Mutating a nanobody against Escherichia coli YhcO

This site on YhcO, an uncharacterized protein from Escherichia coli O157:H7, mixes hydrophobic side chains with many carboxylates on a largely helical surface. A binder has to cover the greasy parts while leaving the acids with water or a polar partner.

Target sequence: MNIYTFDFDEIESQEDFYRDFSQTFGLAKDKVRDLDSLWDVLMNDVLPLPLEIEFVHLGEKTRRRFGALILLFDEAEEELEGHLRFNVRH

Starting nanobody: EVQVVESGGGLVQPGGSLRLSCAASGFPPGVRMGLMGWYRQAPGNQHERVAIISISGTTAYPDSVKGRFTISRDNAKNTGYLQMNSLKSEDTAVYYCATVLISPSGDSYVYWGQGTQVTVSS

Here is the predicted structure of the unmutated complex.
């Protein structure tokens, strides 16, 4: 299972995350630009499952800023029954 | 200001149906409704996801409601719906609408409604 790590010392905004996510998975510009388009990508067999998404360096303020993103990955992990795994590390 | 309001709850017999509505309004200029979903909580239980739908219509449901519940939306009215069929006593809960609002910059914010009670009982 491939693990894809996103470093929140380097990611400051939701836009930064979408850009880094798109580069990581070779997605076209504007394919992922908000939570709505991210959900579509996660649910529609676009990514090479099974895989793991790992968020690192999530401090207290960063967790609050990216709370909706974290929730979305938790929901996707549940829906995809572990074929997408999601982990958060300090 | 932004309001998210559920309606359509009530008392229904087992095997019956209900349709919940979730209306979002009061958006600042340029803000649009993105993802929306329904969650429920029965007394003594944790919140359970019931349905999610994107602007494009991509849905997800847990096994507990698959085939019985259908989420839909009318994007022109900023309104989402949950059609609940073949209701069981286990479906008794307060149902909450959650909606993601997307700013012109692409920032997203989650807003929750106050909940509507659904009771399935003989």
């Amino acid at each position: 299972m491939n693990i894809y790590t996103f470093d929140f010392d380097e990611i400051e905004s939701q836009e930064d995350f979408y850009r880094d996510f798109s580069q990581t998975f070779g997605l076209a510009k504007d394919k992922v630009r908000d939570l709505d388009s991210l959900w579509d990508v996660l649910m529609n067999d676009v990514l090479p499952l099974p895989l793991e998404i790992e968020f690192v360096h999530l401090g207290e303020k960063t967790r609050r800023r990216f709370g909706a993103l974290i929730l979305l990955f938790d929901e996707a992990e549940e829906e995809l029954e572990g074929h997408l795994r999601f982990n958060v590390r300090h | 200001e932004v309001q998210v309001v559920e309606s359509g709850g009530g008392l229904v017999q087992p095997g019956g149906s209900l349709r919940l509505s979730c209306a979002a309004s009061g958006f600042p200029p340029g803000v649009r409704m993105g993802l929306m979903g329904w969650y429920r909580q029965a007394p003594g239980n944790q919140h359970e996801r019931v349905a999610i739908i994107s602007i494009s219509g991509t849905t997800a449901y847990p096994d507990s409601v698959k085939g019985r519940f259908t989420i839909s939306r009318d994007n022109a009215k900023n309104t989402g719906y949950l059609q609940m069929n073949s209701l069981k006593s286990e479906d008794t809960a307060v149902y909450y609408c959650a909606t993601v609002l997307i700013s012109p910059s692409g920032d997203s914010y989650v807003y929750w409604g106050q909940g509507t009670q659904v009771t399935v009982s003989s």

All structures and outcomes here are computed predictions, untested by experiment. Numbering is sequential along each chain and follows no antibody scheme.

Mutating binder valine 100 to tyrosine should leave predicted binding about the same. This CDR3 valine rests against target Leu35, and the tyrosine keeps that contact while reaching target Ala68. Binder Lys66 gains salt bridges to target Glu79 and Glu81, but binder Ile52 loses target Glu75. The starting sequence remains the working design.

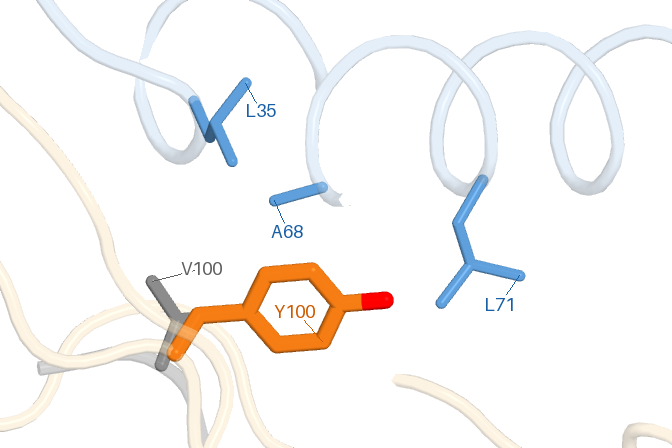
Valine 100 to tyrosine, with the old side chain gray, the new one orange, and target Leu35, Ala68 and Leu71 blue. Only one of the repeated predictions is pictured each time, with dashes for its possible hydrogen bonds; a bond that most other predictions lack is treated as absent in the text.

With isoleucine 52 mutated to methionine in CDR2, the nanobody is expected to prove an equivalent binder. Either side chain lies against target Trp39 and Glu75, so the position seems to accept a more flexible hydrophobic residue without benefiting. Isoleucine stays.

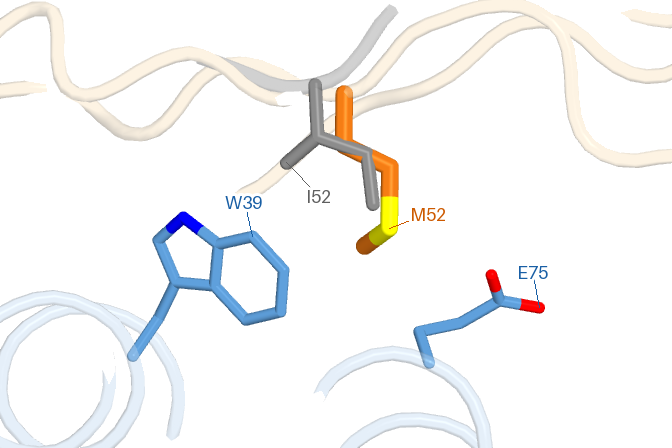
Isoleucine 52 to methionine, beside target Trp39 and Glu75.

Against the working design, serine 54 to lysine plus alanine 60 to leucine is predicted to give a far poorer binder. In CDR2, the serine hydrogen-bonds to target Asp40 and the alanine fits against target Trp39 and Glu79. The variant cannot be placed reliably on the target. Crowding is plausible, though neither mutation can be blamed alone, and both are dropped.

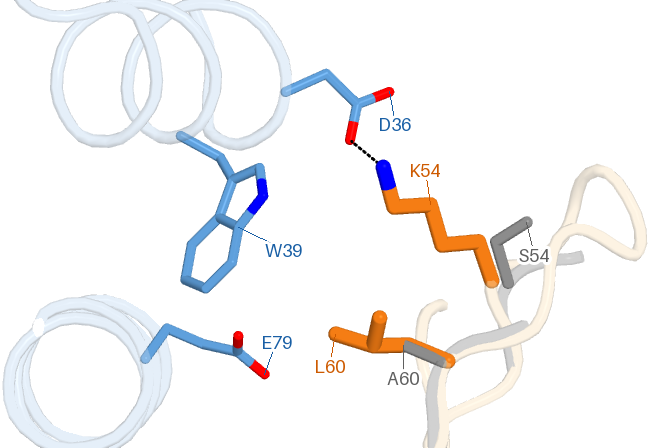
Serine 54 to lysine and alanine 60 to leucine near target Asp36, Trp39 and Glu79, with the old binder laid onto the new pose.

Leucine 35 to phenylalanine, together with valine 100 to lysine, appears to impair modelled binding severely. Binder Leu35, in CDR1, touches target Leu35, Asp36 and Trp39, and binder Val100 meets the same target leucine. No dependable complex emerges. A rigid ring or a charge may fit this hydrophobic patch badly, and neither is kept.

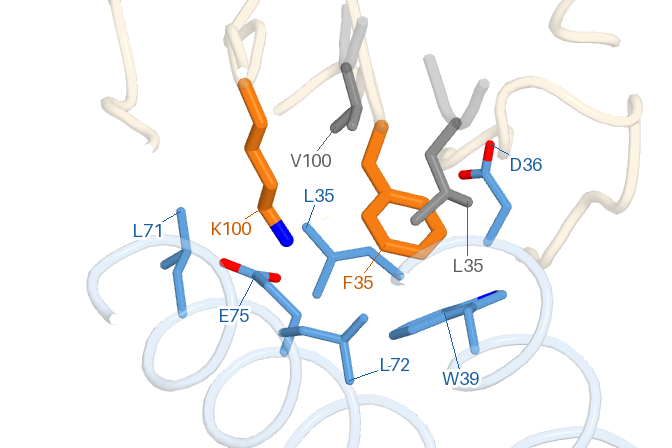
Leucine 35 to phenylalanine and valine 100 to lysine, with target Leu35, Asp36, Trp39, Leu71, Leu72 and Glu75.

The next variant changes isoleucine 55 to arginine in CDR2, and the predicted result is no net effect. The backbone hydrogen bond to target Asp36 survives, as suits a bond that needs no particular side chain, while packing against that aspartate is lost. The working design stands.

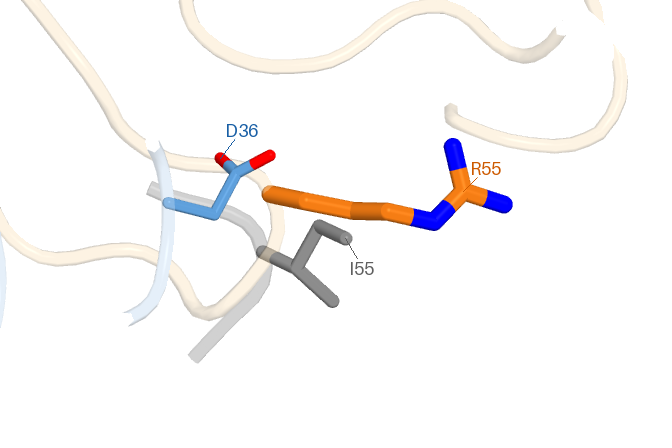
Isoleucine 55 to arginine, beside target Asp36.

The model estimates that leucine 35 to phenylalanine with valine 110 to isoleucine diminishes binding. The phenylalanine reaches target Leu71 and Leu72 but gives up Trp39. The CDR3 isoleucine adds target Gly67 and Leu71 to the valine's contact with Ala68. Meanwhile binder Ser54 loses its hydrogen bond to target Asp40, and binder Arg49 its salt bridge to target Glu79. The new packing apparently fails to repay these losses, and the pair is discarded.

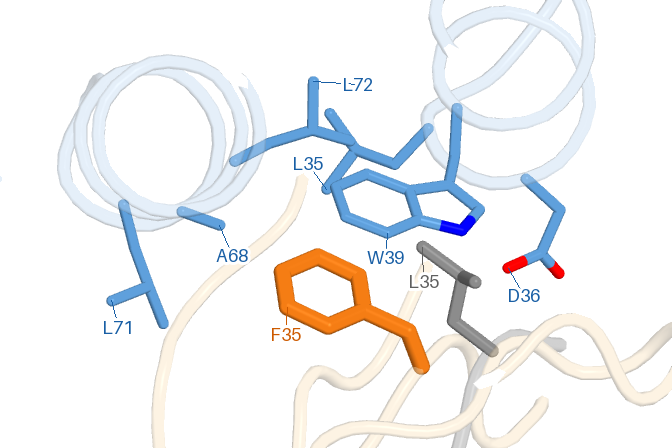
Leucine 35 to phenylalanine, among target Leu35, Asp36, Trp39, Ala68, Leu71 and Leu72.

Adding valine 31 to threonine and methionine 36 to valine should make predicted binding tighter. Neither CDR1 position holds a steady contact with the target before or after, so contacts do not explain the gain. An effect on loop shape is possible. Both mutations enter the working design.

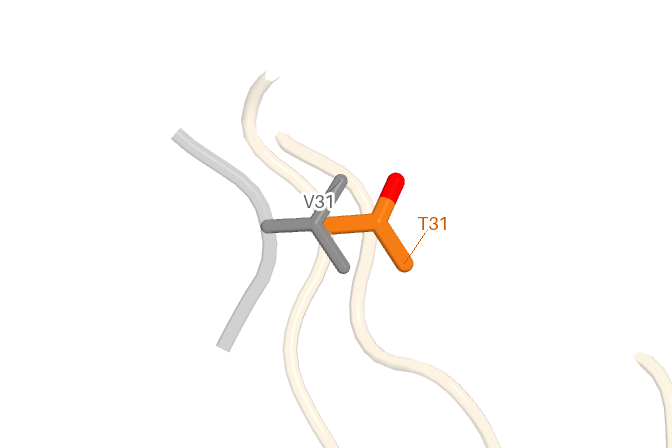
Valine 31 to threonine, with no target residue near enough to draw.

With arginine 32 to tyrosine and aspartate 107 to glutamate installed, the nanobody is expected to prove an inferior binder. Binder Arg32, in CDR1, has no stable partner in the current model, and the tyrosine gains a hydrogen bond to target Asp34. In CDR3, however, the aspartate's salt bridge to target Arg65 gives way to a glancing contact with target Ser13 and Gln14. Binder Arg49 also loses target Glu79. The lost charge pairs may outweigh the new bond, and both mutations are dropped.

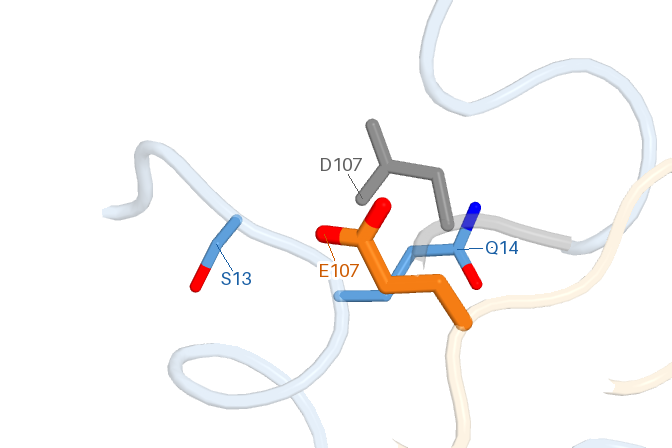
Aspartate 107 to glutamate near target Ser13 and Gln14, with the old binder laid onto the new pose.

Against the updated working design, isoleucine 55 to arginine is predicted to leave binding essentially unchanged. Here the arginine keeps the isoleucine's contacts and adds salt bridges to target Asp34 and Asp36, but it also approaches target Arg33. Repulsion may offset the attraction. The mutation is not adopted.

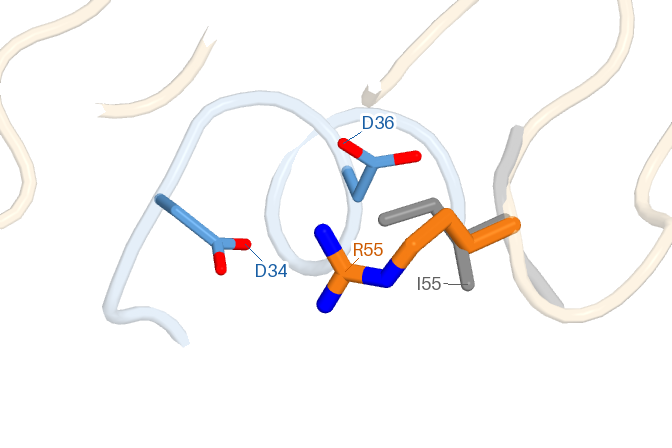
Isoleucine 55 to arginine, with target Asp34 and Asp36.

Isoleucine 55 to arginine, combined with isoleucine 102 to threonine, appears to improve computed binding. Position 55 retains its backbone bond and packing with target Asp36. In CDR3, Ile102 only grazes target Asp34 and Asp36, whereas the threonine settles against Asp34. A smaller, polar residue may suit these acids better. Since arginine alone makes no difference, the gain probably comes from the threonine or the combination. Both are carried forward.

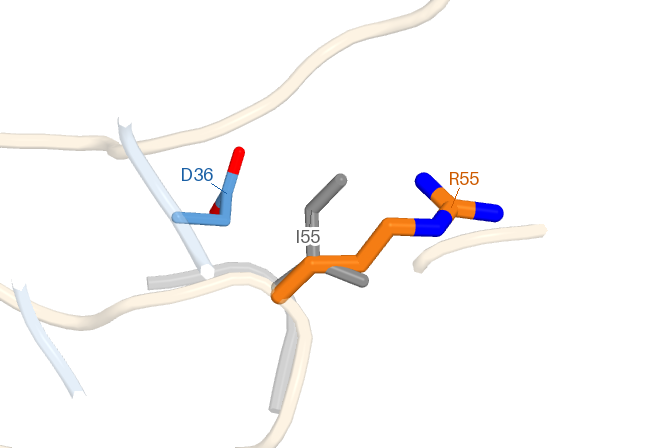
Isoleucine 55 to arginine, next to target Asp36.

The binder is changed by serine 54 to arginine and aspartate 107 to asparagine, and a large impairment is predicted. The arginine trades the serine's bond to target Asp40 for a salt bridge to Asp36 and contact with Trp39. The nanobody shifts, and its Leu35 loses both target Leu35 and the backbone bond to target Asp36. Position 107 skims target Gln14 either way, so suspicion falls on the bulky arginine, without proof. Neither is retained.

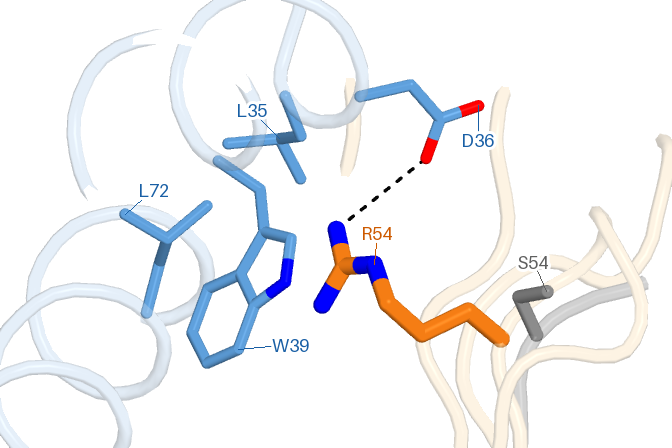
Serine 54 to arginine near target Leu35, Asp36, Trp39 and Leu72, with the old binder laid onto the new pose.

The model estimates that threonine 58 to asparagine with aspartate 107 to serine greatly diminishes binding. The CDR2 threonine nestles against target Trp39 and Met43, hydrogen-bonds to Asp40 and Asn44, and makes a backbone hydrogen bond with Trp39. Asparagine keeps only the Asp40 bond, while position 107 still just brushes target Gln14. Losing threonine's combination of methyl and hydroxyl is the likelier cause, and the pair is rejected.

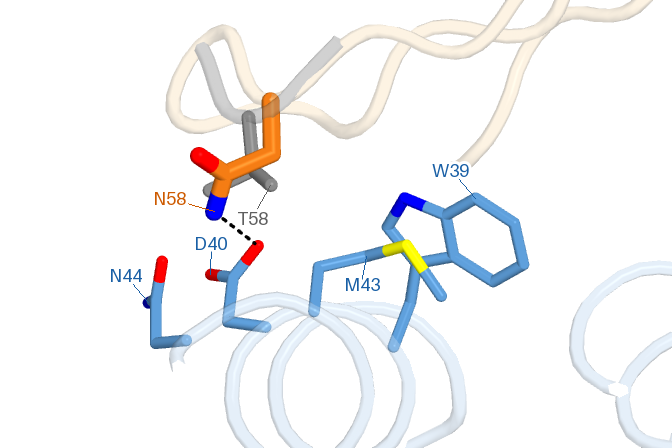
Threonine 58 to asparagine, with target Trp39, Asp40, Met43 and Asn44.

Mutating serine 54 to histidine should make predicted binding weaker. The ring leans on target Trp39 and hydrogen-bonds to it, but the bond to Asp40 disappears. The nanobody again shifts, and its Leu35 loses hold of target Leu35 and Asp36. This single mutation suggests that position 54 needs to be small, consistent with the lysine and arginine variants. Serine stays.

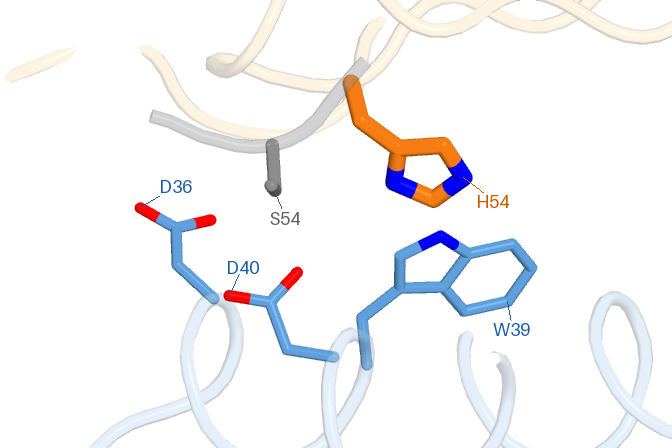
Serine 54 to histidine, beside target Asp36, Trp39 and Asp40.

With proline 28 mutated to alanine, the nanobody is expected to prove a superior binder. Neither residue makes lasting contact with the target, although binder Val110 now reaches target Leu71. Removing proline's backbone constraint may let CDR1 relax, but the contacts do not establish this. Alanine joins the working design.

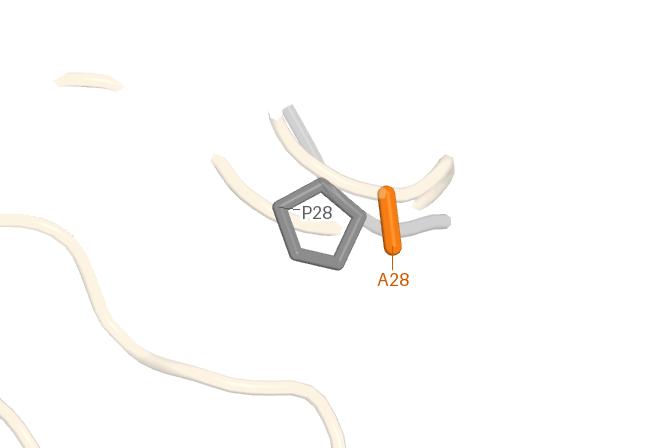
Proline 28 to alanine, with no target residue close enough to show.

Against the working design, arginine 55 to tyrosine plus alanine 60 to tryptophan is predicted to give a much poorer binder. The arginine lies on target Asp36 and the alanine on target Trp39 and Glu79, but the variant has no trustworthy placement. An indole may be too large for a space that holds a methyl group, though the tyrosine could contribute. Both are dropped.

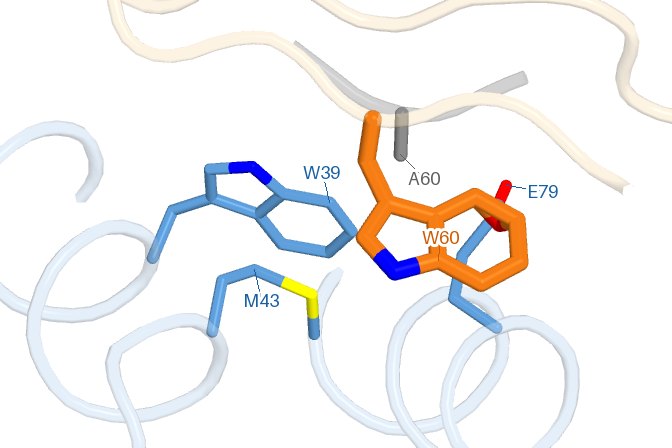
Alanine 60 to tryptophan, with target Trp39, Met43 and Glu79.

Leucine 35 to tyrosine, together with alanine 60 to histidine, appears to impair modelled binding heavily. Both original binder residues touch target Trp39, and two larger, more polar rings may disrupt the fit around it. The variant's position is too uncertain to confirm this, and the working design is unchanged.

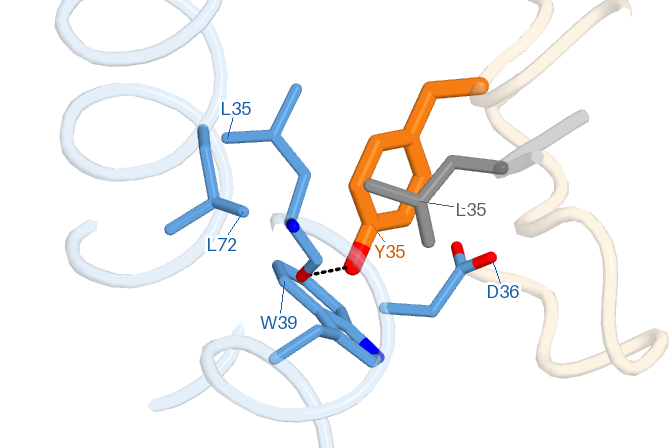
Leucine 35 to tyrosine, among target Leu35, Asp36, Trp39 and Leu72.

The best design overall carries proline 28 to alanine, valine 31 to threonine, methionine 36 to valine, isoleucine 55 to arginine and isoleucine 102 to threonine. It is predicted to bind far better than the starting nanobody, with a confidently modelled interface.

Final sequence: EVQVVESGGGLVQPGGSLRLSCAASGFAPGTRMGLVGWYRQAPGNQHERVAIISRSGTTAYPDSVKGRFTISRDNAKNTGYLQMNSLKSEDTAVYYCATVLTSPSGDSYVYWGQGTQVTVSS

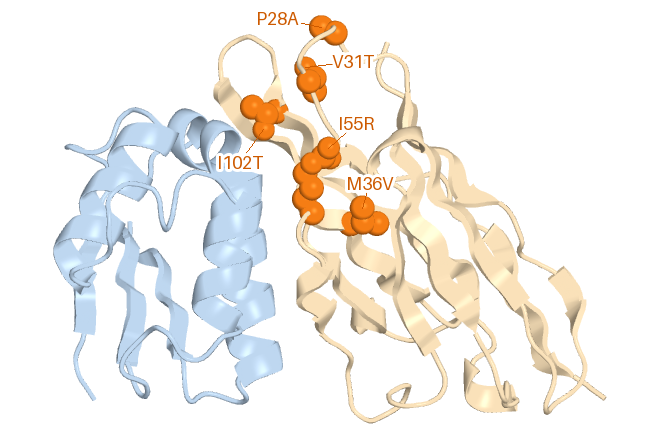
The final complex, with the target pale blue, the binder pale orange and the side chains that differ from the start as orange spheres.

The predictions favor a close fit around target Leu35 and Trp39, supplied by aliphatic binder residues Leu35, Ile52, Ala60 and Val100, with methionine tolerated at 52 and tyrosine at 100. Binder Val110 extends this cover to target Ala68 and Leu71. Target Asp40 is best served by small hydroxyl residues, binder Ser54, Ser56 and Thr58. Among the other acids, target Asp34 pairs with binder Arg32, target Glu75 with framework Tyr39 and Arg49, and target Glu79 with that same arginine. Target Asp36 takes backbone hydrogen bonds from binder positions 35 and 55.

The predictions disfavor bulk at binder position 54 and, on the evidence of paired mutations only, aromatic rings at 35, larger residues at 60 and asparagine at 58. Extra salt bridges do not by themselves promise a gain on this acidic surface. The favored designs preserve the central contacts and vary their surroundings, with Ala28, Thr31 alongside Val36, and Thr102 alongside Arg55.